User: The target is the chemotaxis protein CheW from Bacillota.

Target sequence: MRTATEREQYIECGIGDEKYGIPIQDIHEIIKMQEITRIPNVMPYVKGVINLRGKIVPVVSLRHIFRLSEEEYSKTTRIIVIHHQEDTVGIIVDRVNKVTTFSDIQPPPDRVGGVSGSFLVGIGLTGHDLVGILKLDQVLLHE

Starting minibinder sequence: MPTEHWELTDKNGYEYIAFFYDGYLTVEQLNPPEDEEEPSEADGASYPAKTLEEAQALARELLSR

In silico complex, binder last:
């Protein structure tokens, strides 16, 4: 964890018109889309797996988790590879915007941009923007 | 294996975030312009590096192209 005098950094990413934050210290790498191998009989939000340098990494769709319409991947689509607890997971996002910090973090409302507040740790405030800080435990649905 | 990250700016003022993890450097352009006047080979690419120092030198070299 950071010292009391230093704000934690986040990667701000986009899904549709909404902005979400992921703590940068939970990120291993951000990579371009690559071929995803489907696995039968998995949760719908699990798109499949990728072979990341010999390691099999599951990939999930935030659009599916947030019940947004699926869209075709674009040249800005990225897989954010996260290490959370003891798992490595790839998260598909529409784009990566910037590294940011928040001057304040407010409790999440019941809904933010059509997304349940249960997926958020809070709403980060930076300049003129509101950024939904992802609750990785909830997003990844650990058993 | 710890992950290292740092920010970079190229000579044109475009910003990037770099990660060094598991012997690989990855570089991502932040807030890329909508036009395609600045295509970067480094954006979203992955490159092997043995040490953080090597990864940092490689990242600077990639952004100077």
């Amino acid at each position: 964890m950071r010292t009391a005098t230093e704000r934690e950094q986040y990667i701000e990413c986009g899904i549709g018109d909404e902005k979400y934050g992921i703590p940068i210290q939970d990120i291993h790498e951000i990579i371009k889309m690559q071929e995803i191998t489907r696995i039968p009989n998995v949760m719908p939000y699990v798109k499949g797996v990728i072979n990341l340098r010999g390691k099999i990494v599951p990939v999930v769709s935030l659009r599916h988790i947030f019940r947004l319409s699926e869209e075709e991947y674009s040249k800005t689509t990225r897989i954010i590879v996260i290490h959370h607890q003891e798992d490595t997971v790839g998260i598909i996002v529409d784009r990566v915007n910037k590294v940011t910090t928040f001057s304040d973090i407010q409790p999440p409302p019941d809904r933010v941009g059509g997304v349940s507040g249960s997926f958020l740790v809070g709403i980060g405030l930076t300049g003129h923007d509101l950024v939904g800080i992802l609750k990785l435990d909830q997003v990844l649905l650990h058993e | 294996m710890p992950t290292e990250h740092w920010e970079l700016t190229d000579k044109n003022g475009y910003e990037y975030i770099a990660f060094f993890y598991d012997g690989y450097l990855t570089v991502e352009q932040l807030n890329p312009p909508e036009d395609e006047e600045e295509p970067s080979e480094a954006d979203g690419a992955s490159y092997p590096a043995k040490t953080l120092e090597e990864a940092q030198a490689l990242a600077r070299e990639l952004l100077s192209r």

All structures and effects here come from computation, not from experimental measurement. What happens when binder His5 goes to Pro and Asn31 to Gly?

Reply: This design is a poorer predicted binder. Gly31 keeps the backbone hydrogen bond to target Asn97 but loses the side chain's hydrogen bond and packing there. Pro5 still touches target Ile24, while nearby binder Thr3 lets go of target His28. Proline may distort the first strand, though either mutation could be responsible.

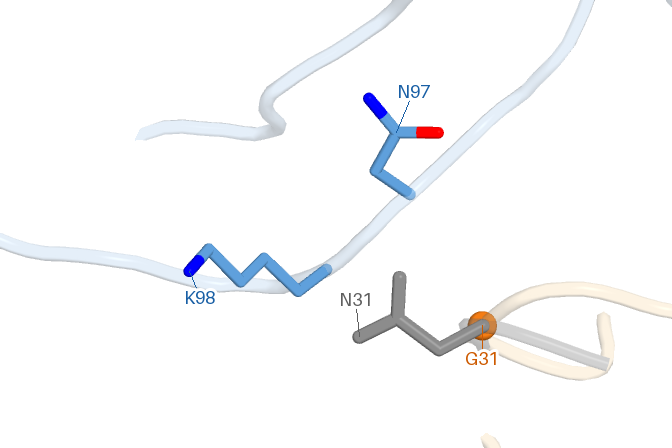
Asn31 to Gly beside target Asn97 and Lys98, with the old side chain gray, the new one orange and the target blue. Each close-up shows one of several predicted models, with close polar atoms joined by dashes; the text goes by what most predictions agree on, which may be fewer bonds.

User: What about Tyr24 to Glu with Leu30 to Asn?

Reply: The pair is predicted to diminish binding. Binder Leu30 rests against target Asn97 and Lys98, whereas Asn30 reaches only the lysine. Glu24 contacts target Arg53 as the tyrosine does, without forming a salt bridge. Both mutations give up nonpolar surface, which may be the cost.

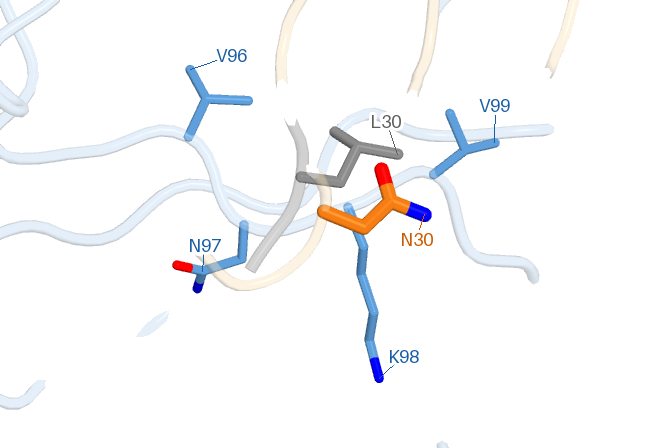
Leu30 to Asn, with target Val96 through Val99.

User: And Thr26 to Met?

Reply: That makes a much poorer predicted binder. Either side chain on the third strand meets target Glu29, but binder Asp22 loses its salt bridge to target Arg53, and binder Glu28 leaves target Val96. New hydrogen bonds near the binder's N-terminus do not compensate. Short, branched threonine suits a strand, and the longer methionine may shift how the surfaces meet.

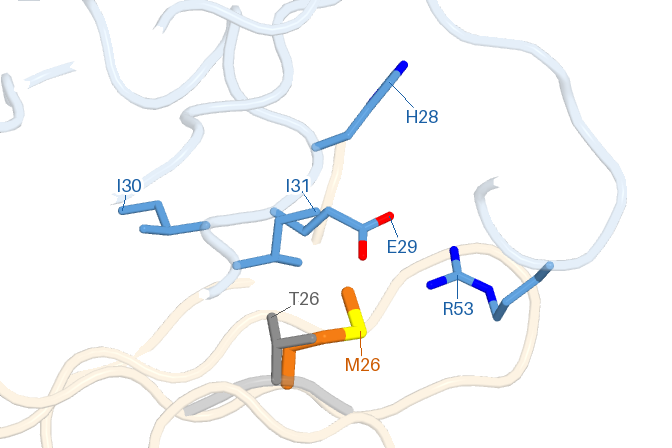
Thr26 to Met, with target His28 through Ile31 and Arg53.

User: How do Glu7 to Asn and Asp22 to Val fare?

Reply: Predicted binding diminishes. Binder Glu7 lies against target Val99, which the shorter Asn7 only grazes. In the binder's loop, uncharged Val22 cannot maintain the salt bridge to target Arg53. Either loss could matter.

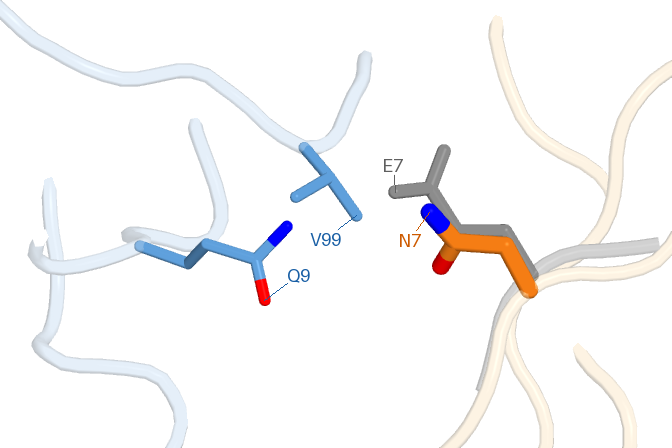
Glu7 to Asn near target Gln9 and Val99.

User: What about Thr3 to Leu and Tyr21 to Gln?

Reply: The result is a poorer predicted binder. Both original residues touch target His28, and the threonine also hydrogen bonds to it. Gln21 stays in contact, but Leu3 has no hydroxyl and finds no stable partner. Binder Asp22 gains a hydrogen bond to that histidine, apparently too little to offset this loss and others at target Val99 and Asn97.

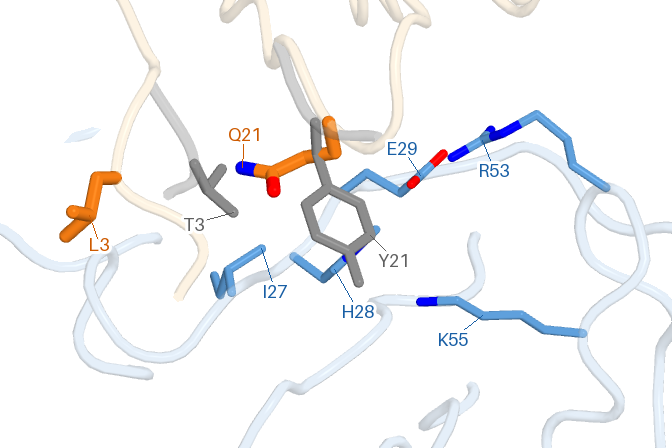
Thr3 to Leu and Tyr21 to Gln around target Ile27, His28 and Glu29.

User: What if Thr26 to Met comes with Gly44 to Gln?

Reply: Together they are predicted to diminish binding sharply. Met26 still meets target Glu29, and the salt bridge to target Arg53 again disappears. Gln44 loses the glycine's faint contact with target Lys32. Since the methionine alone causes a large drop, it is probably the main problem.

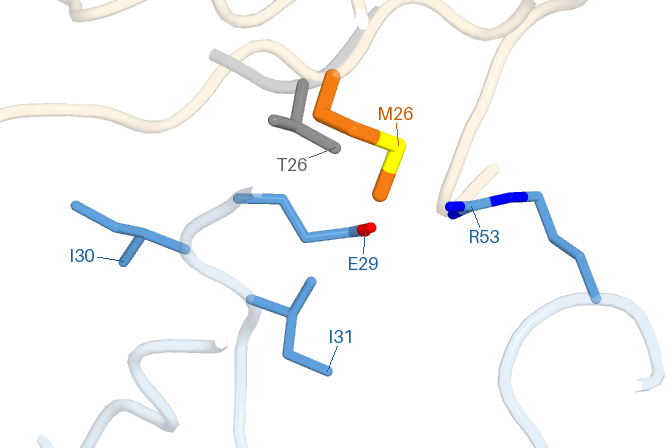
Thr26 to Met beside target Glu29, Ile30, Ile31 and Arg53.

User: How about Glu28 to Trp with Ser46 to Gln?

Reply: This is a poorer predicted binder. Trp28 spreads over target Ile30, Ile31, Lys32 and Arg78 and hydrogen bonds to the target backbone, while Gln46 bonds to target Arg53. However, the glutamate's salt bridge to target Arg78 goes, binder Thr26 leaves target Glu29, and binder Leu30 leaves target Asn97. The bulky ring may gain its contacts at its neighbors' expense.

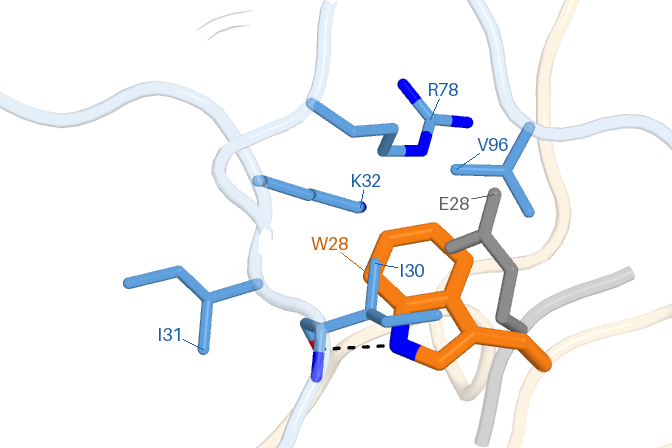
Glu28 to Trp among target Ile30, Ile31, Lys32, Arg78 and Val96.

User: And Glu28 to Ser?

Reply: It is predicted to boost binding, and this design replaces the start as the parent sequence. Ser28 touches only target Ile30, giving up target Arg78 and Val96. Binder Asn31 loses its side-chain bond to target Asn97 but gains a backbone bond to target Val96, and binder Pro32 and Asp43 settle against target Thr76 and Lys32, respectively. A small residue on the third strand may let the following loop sit closer, outweighing the lost salt bridges from binder positions 28 and 22.

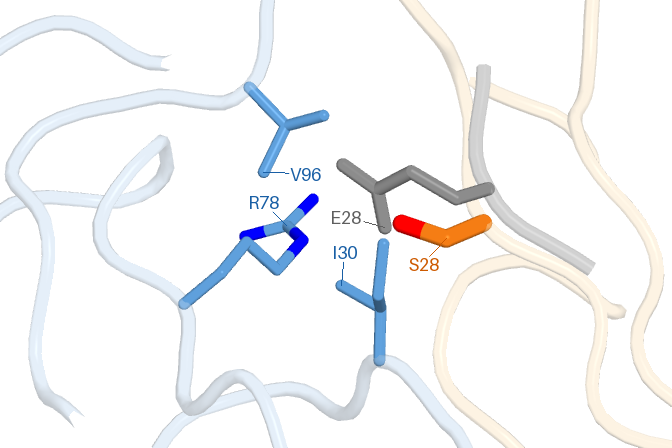
Glu28 to Ser, with target Ile30, Arg78 and Val96.

User: What does His5 to Pro do in this parent sequence?

Reply: It diminishes predicted binding. Proline keeps the contact with target Ile24, but binder Phe19 loses its own, and packing at target His28 and Lys98 is reduced. Proline lacks a backbone NH and restricts the chain's geometry, so a disturbed first strand plausibly affects its neighbors.

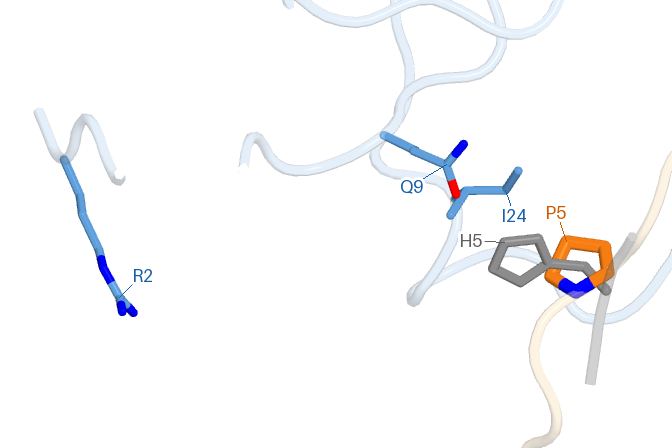
His5 to Pro near target Arg2, Gln9 and Ile24.

User: What about Glu7 to Gln?

Reply: Predicted binding is essentially unchanged, so the parent sequence stays. Glutamine has the same reach and lies against target Val99 too, suggesting that the negative charge is dispensable.

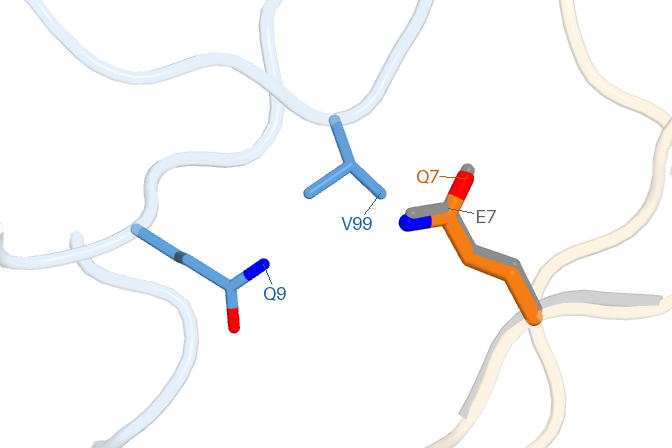
Glu7 to Gln beside target Gln9 and Val99.

User: And Glu7 to Arg with Ile17 to Phe?

Reply: They give a poorer predicted binder. On the second strand, Phe17 meets target Ile24 and Val99 more fully than the isoleucine, but Arg7 only brushes that valine. Binder Phe19, Leu30 and Asn31 lose contacts with target Ile24, Asn97 and Val96, respectively. Crowding is possible, though the mutations' effects cannot be separated.

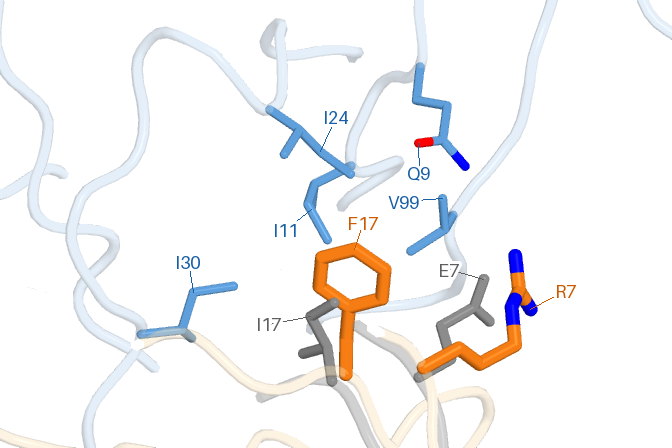
Ile17 to Phe and Glu7 to Arg around target Ile11, Ile24 and Val99.

User: How do Glu4 to Lys and Glu7 to Tyr compare?

Reply: Predicted binding holds level, and neither is kept. Binder position 4 has no lasting target contact either way. Tyr7 covers target Val99 and adds a hydrogen bond to target Gln9. The contacts lost by binder Phe19, Leu30 and Asn31 in the previous design go here too, so those losses alone do not explain its drop.

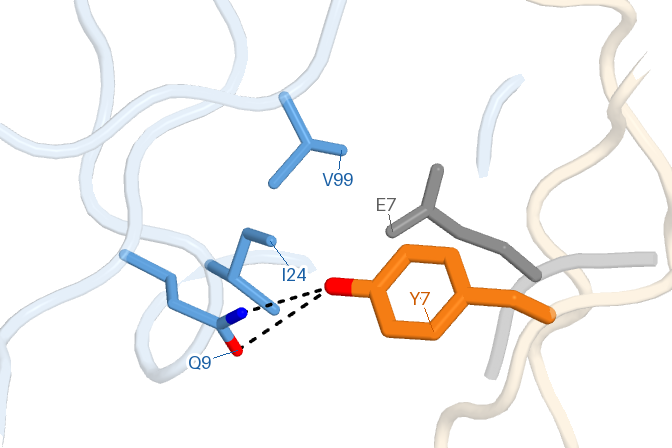
Glu7 to Tyr, with target Gln9, Ile24 and Val99.

User: What about Pro32 to Ile?

Reply: It makes no appreciable difference to predicted binding and is not adopted. Both nonpolar side chains rest on target Thr76, so this binder loop does not seem to need proline's ring.

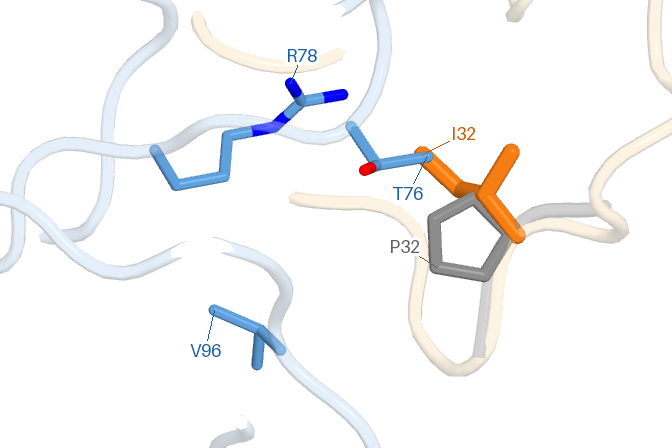
Pro32 to Ile near target Thr76, Arg78 and Val96.

User: And Asp35 to Val?

Reply: The design is a comparable predicted binder, and the parent sequence stands. A hydrogen bond from this loop residue's backbone to target Lys75 disappears, which suggests that it contributes little.

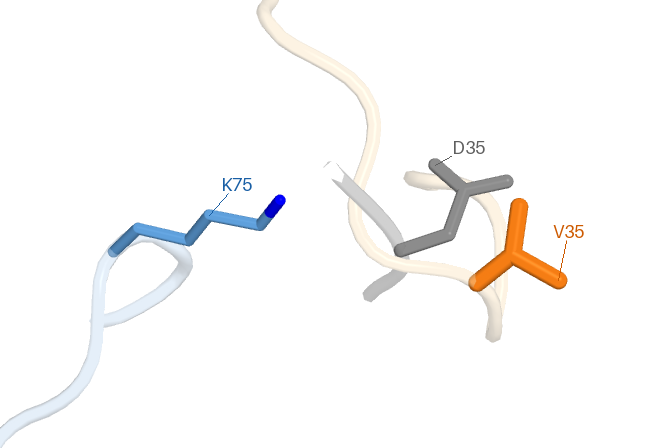
Asp35 to Val beside target Lys75.

User: What does Glu7 to Ser do?

Reply: Predicted binding stays about the same, and the serine is not kept. It hardly reaches target Val99, so that contact looks optional for binder position 7. This hints that Asp22 to Val matters more than Glu7 to Asn in their earlier pairing, although the parent sequence differs.

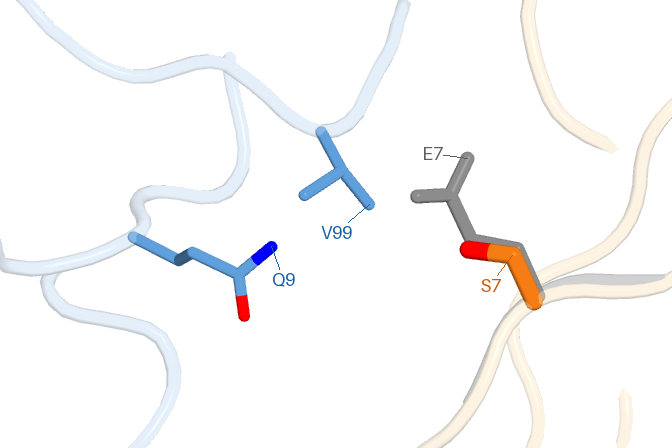
Glu7 to Ser near target Gln9 and Val99.

User: How about Glu7 to Gln with Pro39 to Ile?

Reply: This is a better predicted binder, and both mutations join the parent sequence. Gln7 preserves the contact with target Val99. Ile39 lightly touches target Thr76 and Arg78, where the proline has no stable contact. Binder Glu36 also reaches target Lys75, while binder Asp43 stops packing against target Lys32. Since Glu7 to Gln alone is neutral, the gain probably depends on Ile39, perhaps through a rearranged loop.

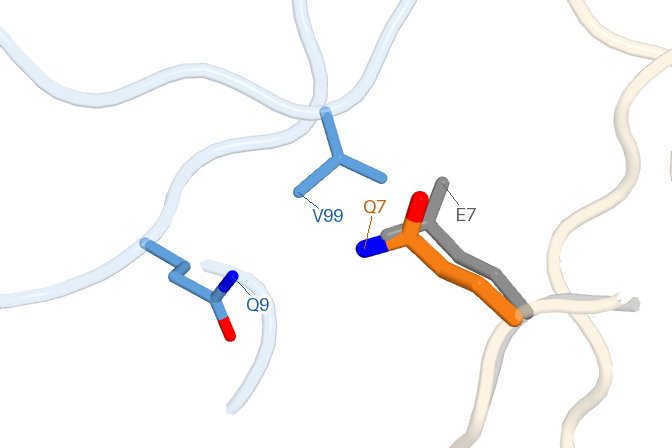
Glu7 to Gln, with target Gln9 and Val99.

User: And Thr9 to Lys?

Reply: Predicted binding barely moves, so the threonine stays. Neither residue engages the target from this spot on the first strand. The binder's loop picks up contacts with target Lys75 and Lys32, with no evident benefit.

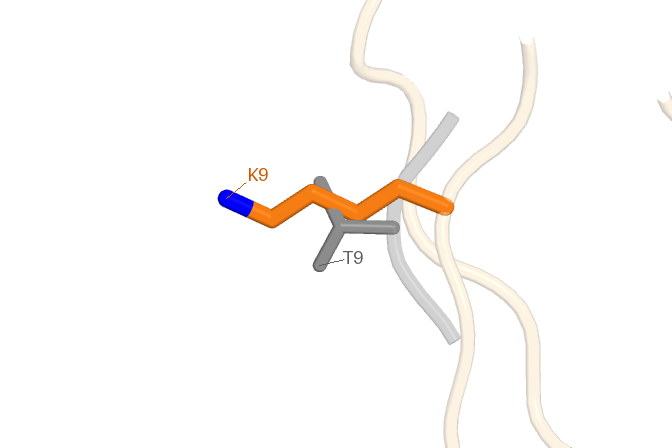
Thr9 to Lys, with no target residue close enough to draw.

User: What about Gln29 to Arg with Pro32 to Val?

Reply: The pair is predicted to boost binding, and both are carried forward. Their own contacts do not explain it: binder position 29 still skims target Val96, and position 32 still rests on target Thr76. Elsewhere, binder Ser28 gains a hydrogen bond to the backbone of target Ile30, the backbone of binder Glu41 bonds to target Lys32, and binder Ile39 replaces Glu36 against target Lys75. The strand and loop may sit better, but neither mutation can take sole credit.

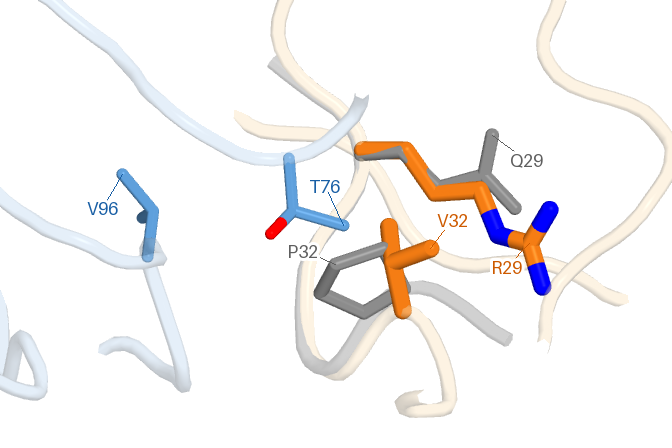
Gln29 to Arg and Pro32 to Val near target Thr76 and Val96.

User: And Leu25 to Val?

Reply: It leaves predicted binding much as it is and is not retained. Neither side chain at this third-strand position makes lasting contact with the target, which may be why the swap is tolerated.

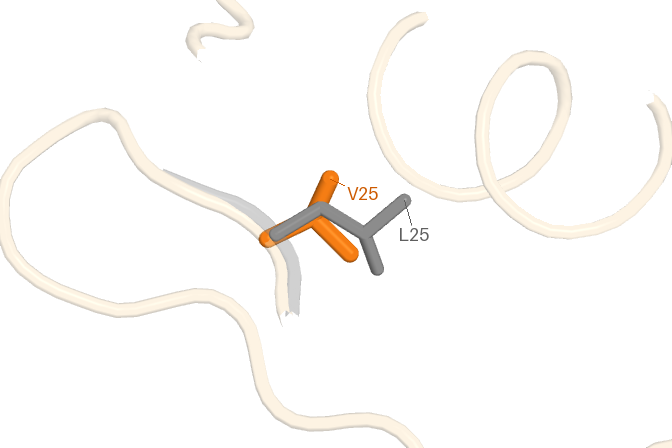
Leu25 to Val, with no target residue near enough to show.

User: Which design is best overall?

Reply: It carries Glu7 to Gln, Glu28 to Ser, Gln29 to Arg, Pro32 to Val and Pro39 to Ile. It is a far better predicted binder than the start, with a confidently modelled interface.

Final sequence: MPTEHWQLTDKNGYEYIAFFYDGYLTVSRLNVPEDEEEISEADGASYPAKTLEEAQALARELLSR

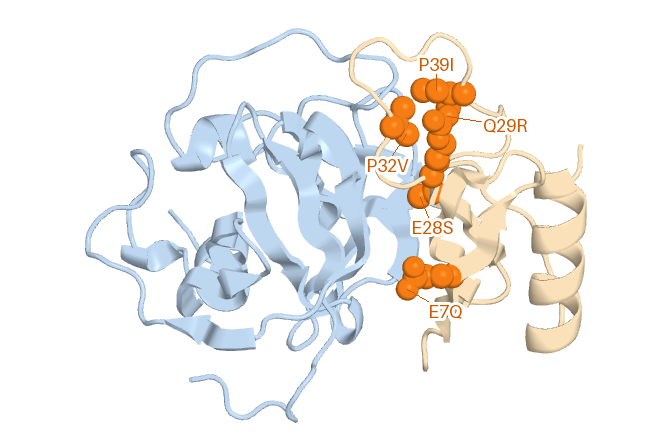
The final complex, with the target pale blue, the binder pale orange and the mutated side chains as orange spheres.

User: What does CheW want from a binder?

Reply: The predictions favor a sheet that lays nonpolar side chains on the target's hydrophobic patch. Binder Ile17 covers target Ile11, Ile24 and Val99, while binder Phe19 spans target Ile24 and Ile27 through Ile30. At one edge, binder Thr3 and Tyr21 offer target His28 a hydroxyl and an aromatic ring. At the other, binder Leu30 supplies packing against target Asn97 and Lys98, and binder Asn31 hydrogen bonds to the backbone of target Val96 and Asn97.

On the binder's third strand, the predictions prefer small side chains, with Thr26 against target Glu29 and Ser28 against target Ile30. In the following loop, the best design places branched, nonpolar Val32 and Ile39 by target Thr76 and Lys75, and keeps acidic Asp43 paired with target Arg78. Binder position 7 is tolerant, accepting Glu, Gln, Ser or Tyr.

The clearest things to avoid in the binder are methionine at 26 and proline at 5. Designs with bulky aromatics at 17 or 28, or with the edge contacts trimmed away, are also poorer predicted binders, though that evidence comes from paired mutations. Overall, the predictions favor a close fit of strand and loop over larger side chains or keeping every salt bridge.